The target is the DNA/RNA-binding protein Alba from the DPANN group.

Target sequence: MPENKPENDNVVLIGKKPTIGYVLAVLTQLSQGAKEVVIRARGKQIARAVTVLELLKRKYRPDIKTKSITTSTEDVPKEDGKVTKVSAIEIIVEA

Starting antibody Fv, numbered sequentially along each chain: VH: QVQLVESGGGVVQPGGSLRLSCAASGFTFEYHYMHWVRQVPGKGLEWVAIINNDGDSKYYADSVQGRFTISRDNSKKTLFLRMNSLRAEDTAVYYCAKATFSATALGYWGQGTLVTVSS VL: DIQMTQSPSTLSASVGDRVTITCRASQGIDDILAWYQQKPGKAPKLLIYKASNLQSGVPSRFSGSGSGTEFTLTITSLQPEDFATYYCQQGYKGFTFGQGTKVEIK

All structures and binding changes described here are computational predictions, not experimental observations.

The first variant carries heavy-chain Y31R/I50V. In the starting design, Tyr31 of CDR-H1 rests against target Val12 and Leu13, and Ile50 of CDR-H2 against target Pro77. Predicted affinity falls sharply, and the starting design remains the incumbent. The variant cannot be placed reliably on the target, so its contacts are unknown. A charged arginine probably suits the aliphatic patch poorly and valine may reach Pro77 less well, but the two effects cannot be separated.

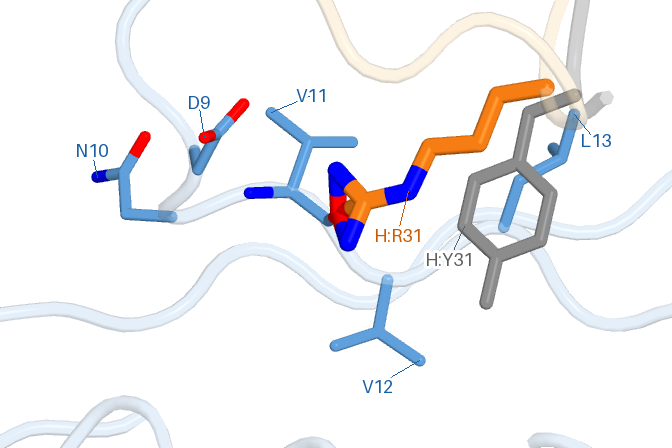
Heavy-chain Y31R near target Val11, Val12 and Leu13, with the old side chain gray, the new one orange and target residues blue. The close-ups each come from a single predicted structure, whose polar contacts are dashed; some don't hold up in repeat predictions, and the text doesn't count them.

The next variant combines heavy-chain Y31F, at the same Val12 and Leu13 contact, with light-chain Y92S in CDR-L3, where tyrosine lies against target Val83 and shares a backbone hydrogen bond with it. Predicted affinity increases, and both mutations pass into the new incumbent. Phe31 keeps the old contacts and adds target Ala25, while Ser92 retains only the backbone bond. Heavy-chain Thr28 and His32 now engage target Val11, and heavy-chain Phe101 reaches target Ala88. Removing the hydroxyl may let the ring at position 31 settle on a nonpolar surface, although the light-chain mutation could also contribute.

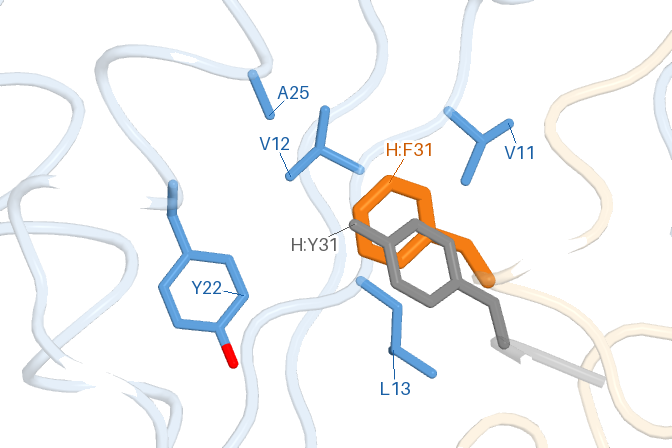
Heavy-chain Y31F with target Val12, Leu13, Tyr22 and Ala25.

Heavy-chain H32F replaces the CDR-H1 histidine that touches target Val11. This variant is expected to be a stronger binder and becomes the incumbent. Phe32 sits against target Leu13, and the surrounding contacts rearrange. Heavy-chain Glu30 forms a salt bridge with target Lys17, and heavy-chain Phe31 leaves target Val12 for Arg42, taking over a backbone hydrogen bond from heavy-chain Phe101. The bond from heavy-chain Thr28 to target Val11 disappears. As the only mutation, H32F accounts for the gain, plausibly because a nonpolar ring matches leucine better than a polar imidazole does.

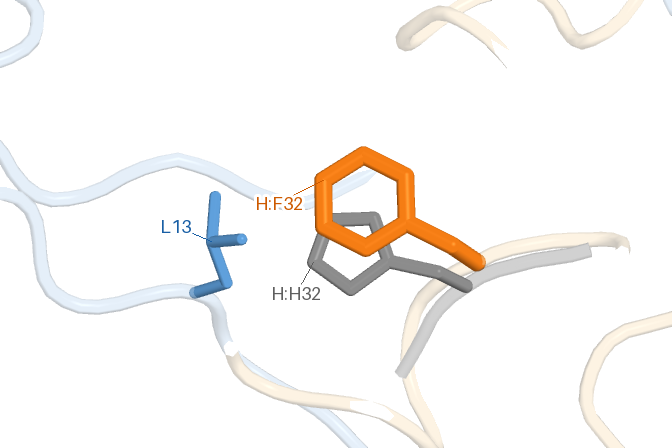
Heavy-chain H32F beside target Leu13, with the old binder superimposed on the new pose.

Heavy-chain N53D is paired with light-chain K93N. Asn53 in CDR-H2 only grazes target Arg42, and Lys93 in CDR-L3 lies against target Lys82. Predicted affinity rises, and the incumbent acquires both mutations. Asp53 forms a salt bridge with Arg42, while Asn93 keeps the Lys82 contact without setting one positive charge beside another. Either electrostatic change could explain the improvement.

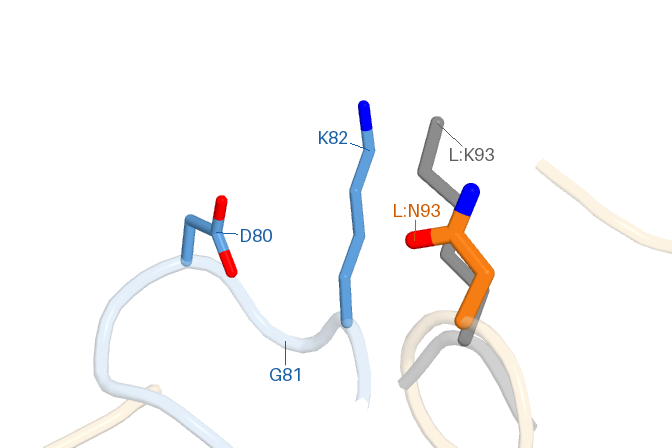
Light-chain K93N with target Asp80, Gly81 and Lys82.

Heavy-chain T100A and light-chain S92L alter a CDR-H3 threonine that contacts target Glu3 and the serine whose backbone bonds to target Val83. The variant is inferior by the score and is set aside. Ala100 only brushes Glu3, and Leu92 keeps the backbone bond without adding side-chain packing. In the heavy chain, Asp53 and Phe101 lose their side-chain interactions with target Arg42, and Ser102 leaves target Glu74. New contacts with target Asn4, Leu13 and Pro77 apparently do not make up for the loosening around Arg42.

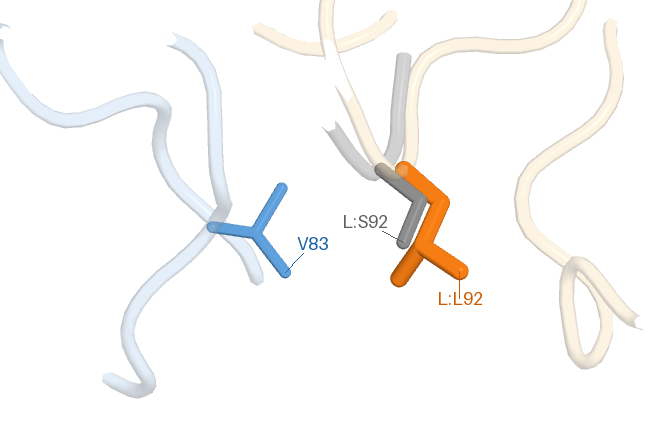
Light-chain S92L beside target Val83.

Heavy-chain D56E/S102G/A103P is combined with light-chain Q55E. In CDR-H3, Ser102 touches target Glu74 and Ala103 touches target Pro77. Asp56 in CDR-H2 has no persistent partner, and Gln55 in CDR-L2 is at the edge of target Glu3 and Asn4. Predicted affinity increases, making this the incumbent. Pro103 covers both Val76 and Pro77 of the target, and heavy-chain Phe101 gains target Leu13. Gly102 only skims target Glu74 and Asp75, Glu56 just reaches target Glu79, and Glu55 makes no lasting contact. The heavy-chain Asp53 salt bridge is lost, as are the links from heavy-chain Thr100 and Phe101 to target Glu3. A glycine and proline pair may shape the loop for better nonpolar packing along the target strand, but no mutation is isolated.

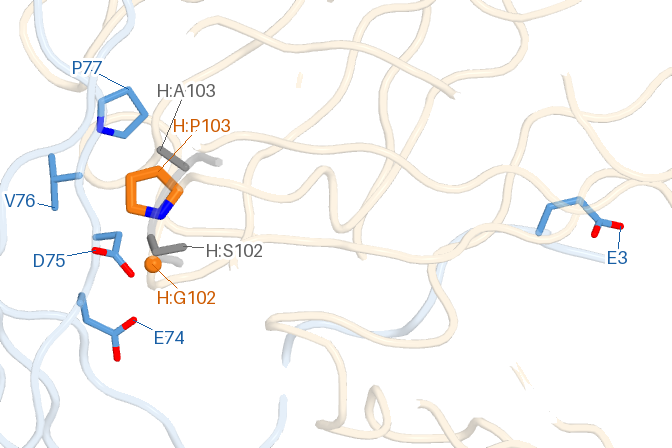
Heavy-chain S102G/A103P with target Glu74, Asp75, Val76 and Pro77.

Heavy-chain Y59Q/F101Y changes two aromatic residues. Tyr59 in CDR-H2 covers target Asp80 and Gly81, while Phe101 in CDR-H3 nestles among target Leu13, Arg40, Ala41, Arg42, Glu74 and Ala88. The variant is expected to be a much weaker binder and is dropped. No dependable binding geometry emerges. The enclosed site around Phe101 may have no room for a hydroxyl, though losing the ring at position 59 could also matter.

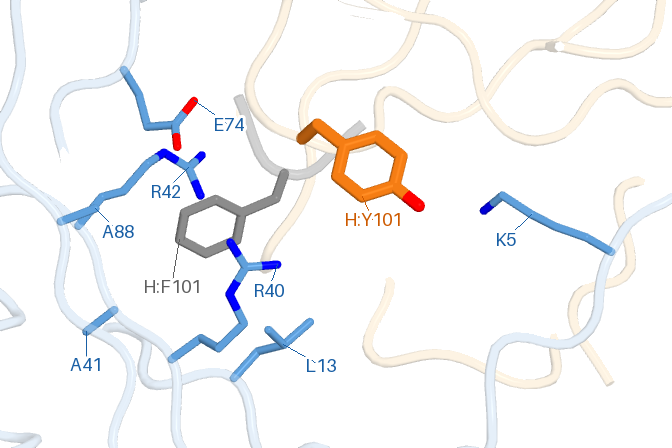
Heavy-chain F101Y among target Leu13, Arg40, Arg42, Glu74 and Ala88, with the variant superimposed on the earlier pose.

Heavy-chain G26T/F31V/T104Y is tested with light-chain S92F. Gly26 grazes target Asn8, Phe31 meets target Leu13, Ile14 and Arg42, and Thr104 lies on target Asp75 and Pro77. Ser92 lightly touches target Gly81 through Val83. Predicted affinity decreases steeply, leaving the incumbent unchanged. The modelled complex is too uncertain to assign contacts. Valine may underfill the site at position 31, or the added rings may crowd the target strand.

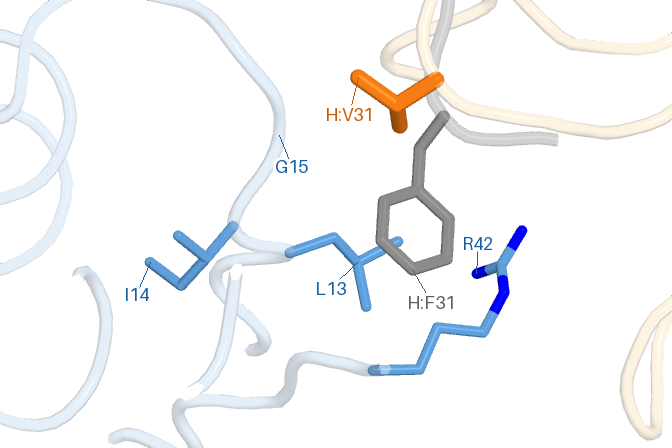
Heavy-chain F31V near target Leu13, Ile14 and Arg42, with the variant superimposed on the earlier pose.

Another variant joins heavy-chain Y33F/Y59N/G107V to light-chain I32Y. Tyr33 contacts target Val76, Tyr59 covers target Asp80 and Gly81, and Gly107 has no stable target partner. Ile32 in CDR-L1 sits against target Asp75 and Val83. This combination is far inferior by the score and is not retained. Again the binding mode is unresolved, so the cause is unclear. One possibility is that tyrosine is too bulky for the space the light-chain isoleucine occupies.

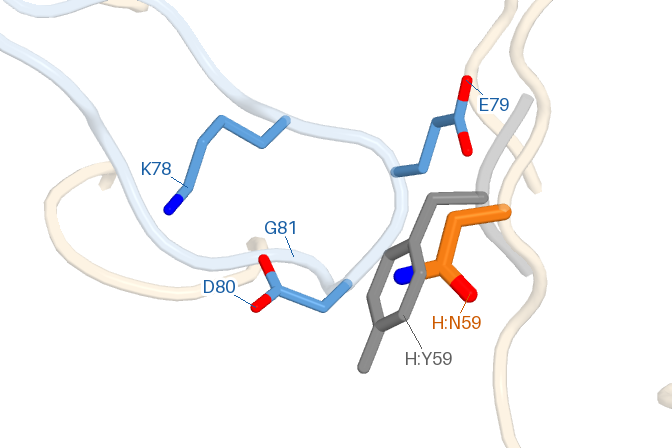
Heavy-chain Y59N near target Lys78 through Gly81, with the variant superimposed on the earlier pose.

Heavy-chain T28W/F101V enlarges a residue that just reaches target Leu13 and shrinks the one lodged between target Leu13, Arg42 and Ala88. Predicted affinity falls a long way, and the incumbent stands. The antibody shifts on the target. Trp28 finds target Ala25, Thr28 and Gln29, while Val101 touches target Val11 and Arg40 and bonds to Arg42 through its backbone. Heavy-chain Phe31 moves toward target Val12, Tyr22 and Ala25, and the salt bridge between heavy-chain Glu30 and target Lys17 breaks. The new packing seems a poor substitute for the site that phenylalanine filled.

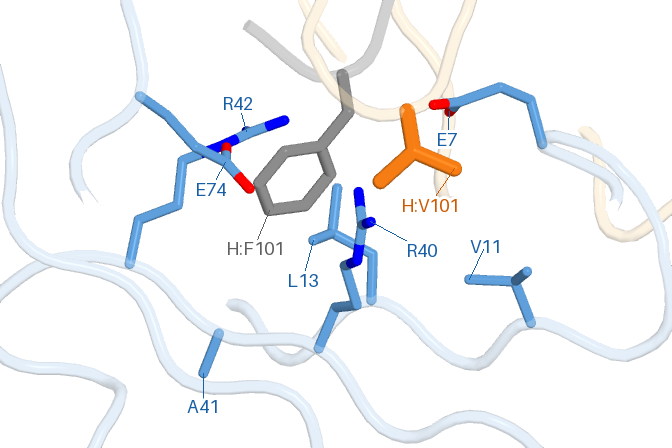
Heavy-chain F101V with target Val11, Leu13, Arg40 and Arg42.

In heavy-chain G26K/P103S, the replaced residues are the glycine near target Asn8 and the proline covering target Val76 and Pro77. The expected result is a much weaker binder, and neither mutation is kept. Lys26 makes a backbone hydrogen bond to Asn8, but Ser103 merely brushes target Asp75. Heavy-chain Tyr33 picks up Pro77, while heavy-chain Phe101 loses target Ala88. A small polar serine probably cannot replace the nonpolar surface and rigidity of proline.

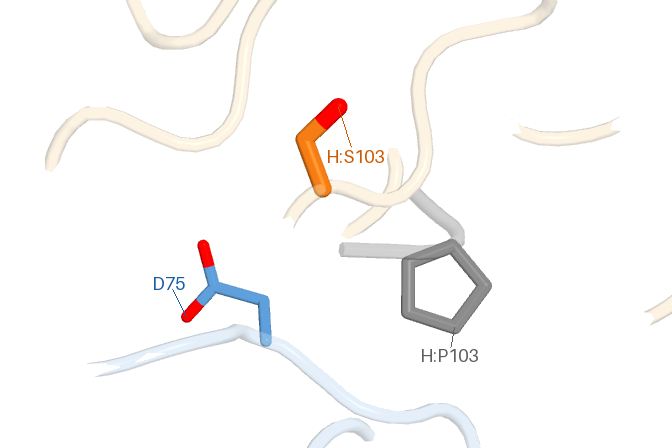
Heavy-chain P103S beside target Asp75, with the old binder superimposed on the new pose.

Heavy-chain F31Y/P103S combines the same proline replacement with a return to tyrosine at the residue contacting target Leu13, Ile14 and Arg42. Predicted affinity decreases greatly, so the incumbent is retained. Tyr31 lies against target Val11 and Leu13 and hydrogen-bonds to the Leu13 backbone, while Ser103 again leaves Val76 and Pro77. Heavy-chain Glu30, Phe32 and Tyr33 lose target Lys17, Leu13 and Val76, respectively. New hydrogen bonds to the target backbone at Thr73 and Asp75 evidently do not compensate. Large losses in both P103S variants suggest that the proline matters, although it is never replaced alone.

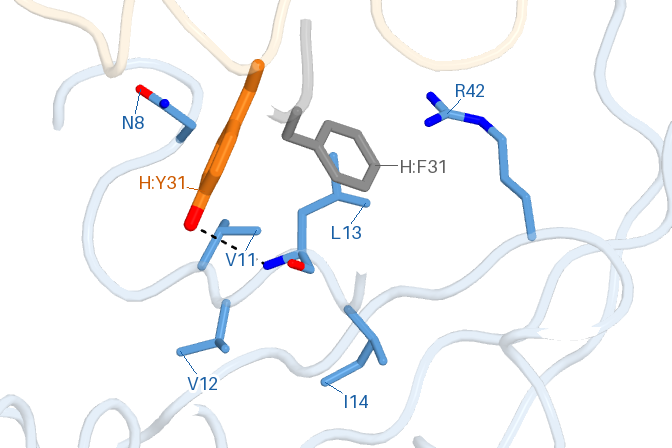
Heavy-chain F31Y with target Val11, Leu13, Ile14 and Arg42.

Heavy-chain F27H/F101W changes a CDR-H1 residue with no regular target contact and the enclosed CDR-H3 phenylalanine. By the score, this variant is markedly inferior, and it is discarded. His27 just reaches target Glu7. Trp101 keeps target Leu13, Arg40, Ala41 and Arg42 and makes backbone hydrogen bonds to Glu3 and Arg42, but no longer rests on Glu74 or Ala88. Heavy-chain Phe31 loses its hold on target Arg42. The larger indole may fit less deeply and displace its neighbor, or His27 may disturb the fold of CDR-H1.

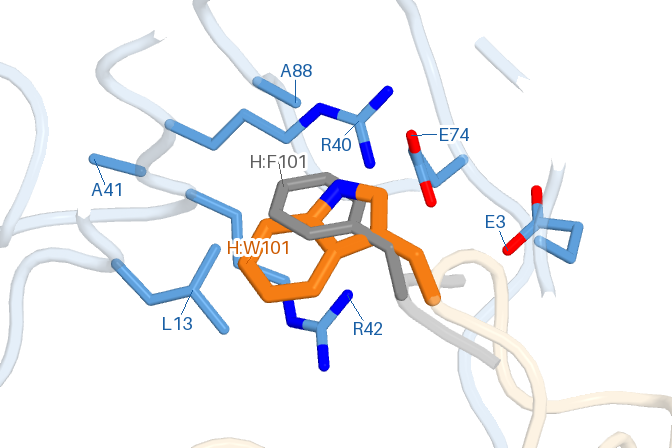
Heavy-chain F101W among target Leu13, Arg40, Arg42, Glu74 and Ala88.

Heavy-chain Y59N/G107L replaces the tyrosine on target Asp80 and Gly81 and a glycine that lacks a target partner. Predicted affinity is essentially unchanged, and the incumbent stays. Asn59 contacts target Glu79 and hydrogen-bonds to its backbone, while Leu107 remains unengaged. A polar contact apparently can stand in for the ring at this loop. Y59N alone is therefore unlikely to explain the large loss in the earlier variant containing it.

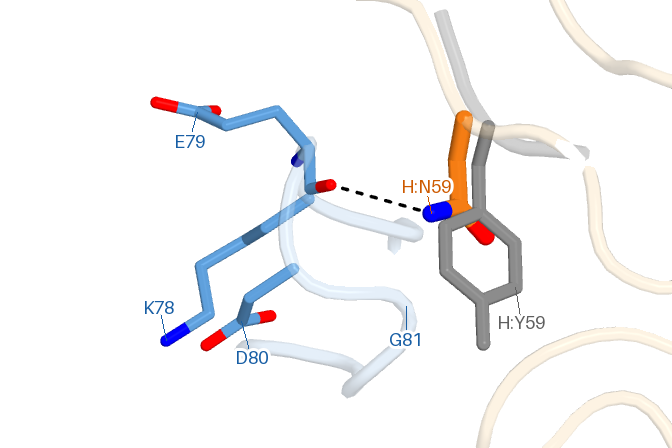
Heavy-chain Y59N with target Glu79, Asp80 and Gly81.

Heavy-chain I50T/F101M alters the isoleucine on target Pro77 and the phenylalanine between target Leu13, Arg42 and Ala88. Predicted affinity falls substantially, and the variant is not adopted. Thr50 loses contact with the target, and heavy-chain Thr104 also leaves Pro77, although heavy-chain Tyr33 moves onto it. Met101 touches target Glu3, Leu13 and Arg40 and forms backbone hydrogen bonds, but gives up packing against Ala41, Arg42, Glu74 and Ala88. Both nonpolar sites appear less well filled, so either mutation may be responsible.

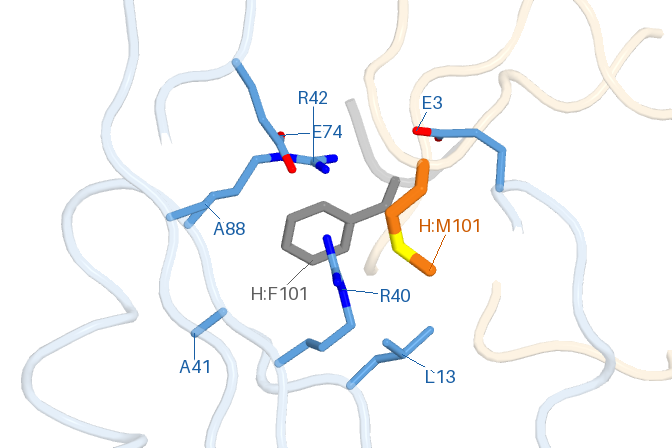
Heavy-chain F101M among target Glu3, Leu13, Arg40 and Arg42.

The best design overall carries heavy-chain Y31F/H32F/N53D/D56E/S102G/A103P and light-chain Q55E/Y92S/K93N. It is expected to be a much stronger binder than the starting design, and its interface is predicted with confidence.

Final sequence: VH: QVQLVESGGGVVQPGGSLRLSCAASGFTFEFFYMHWVRQVPGKGLEWVAIINDDGESKYYADSVQGRFTISRDNSKKTLFLRMNSLRAEDTAVYYCAKATFGPTALGYWGQGTLVTVSS VL: DIQMTQSPSTLSASVGDRVTITCRASQGIDDILAWYQQKPGKAPKLLIYKASNLESGVPSRFSGSGSGTEFTLTITSLQPEDFATYYCQQGSNGFTFGQGTKVEIK

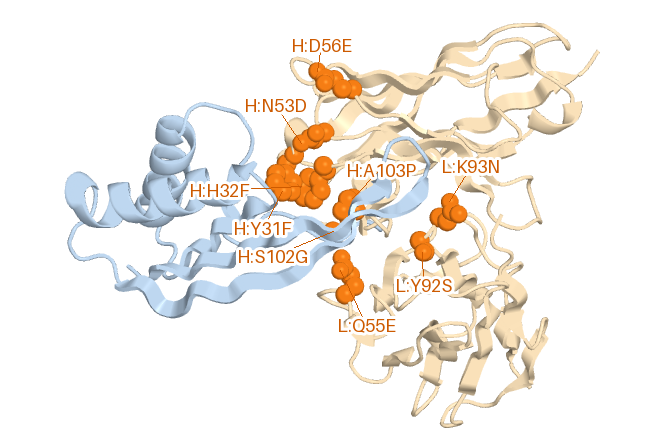
The final complex, with the target pale blue, the binder pale orange and side chains that differ from the start shown as orange spheres.

The predictions favor nonpolar coverage of two target sites. Around target Leu13 and Arg42, they favor phenylalanine at heavy-chain positions 31, 32 and 101, with position 32 supported by a single mutation. Along target Asp75, Val76 and Pro77, they favor compact side chains, namely heavy-chain Pro103 with Ile50 and Thr104 and light-chain Ile32, flanked by the rings of heavy-chain Tyr33 and light-chain Phe95.

Complementary charges border these sites in the model: heavy-chain Glu30, Asp54 and Lys98 pair with target Lys17, Lys16 and Glu7, though none is mutated here. Near target Glu79 through Val83, the favored design has a small residue at light-chain position 92, a neutral one at 93 and a backbone hydrogen bond from Gly94 to target Gly81. Heavy-chain position 59 appears to accept tyrosine or asparagine.

The predictions disfavor replacing heavy-chain Phe101 with tyrosine, valine, tryptophan or methionine, putting arginine, valine or tyrosine at heavy-chain position 31, shrinking heavy-chain Ile50, and exchanging heavy-chain Pro103 for serine. Each of these is tested only alongside other mutations, but the pattern is consistent: extra hydrogen bonds do not restore predicted affinity once the close nonpolar fit is lost.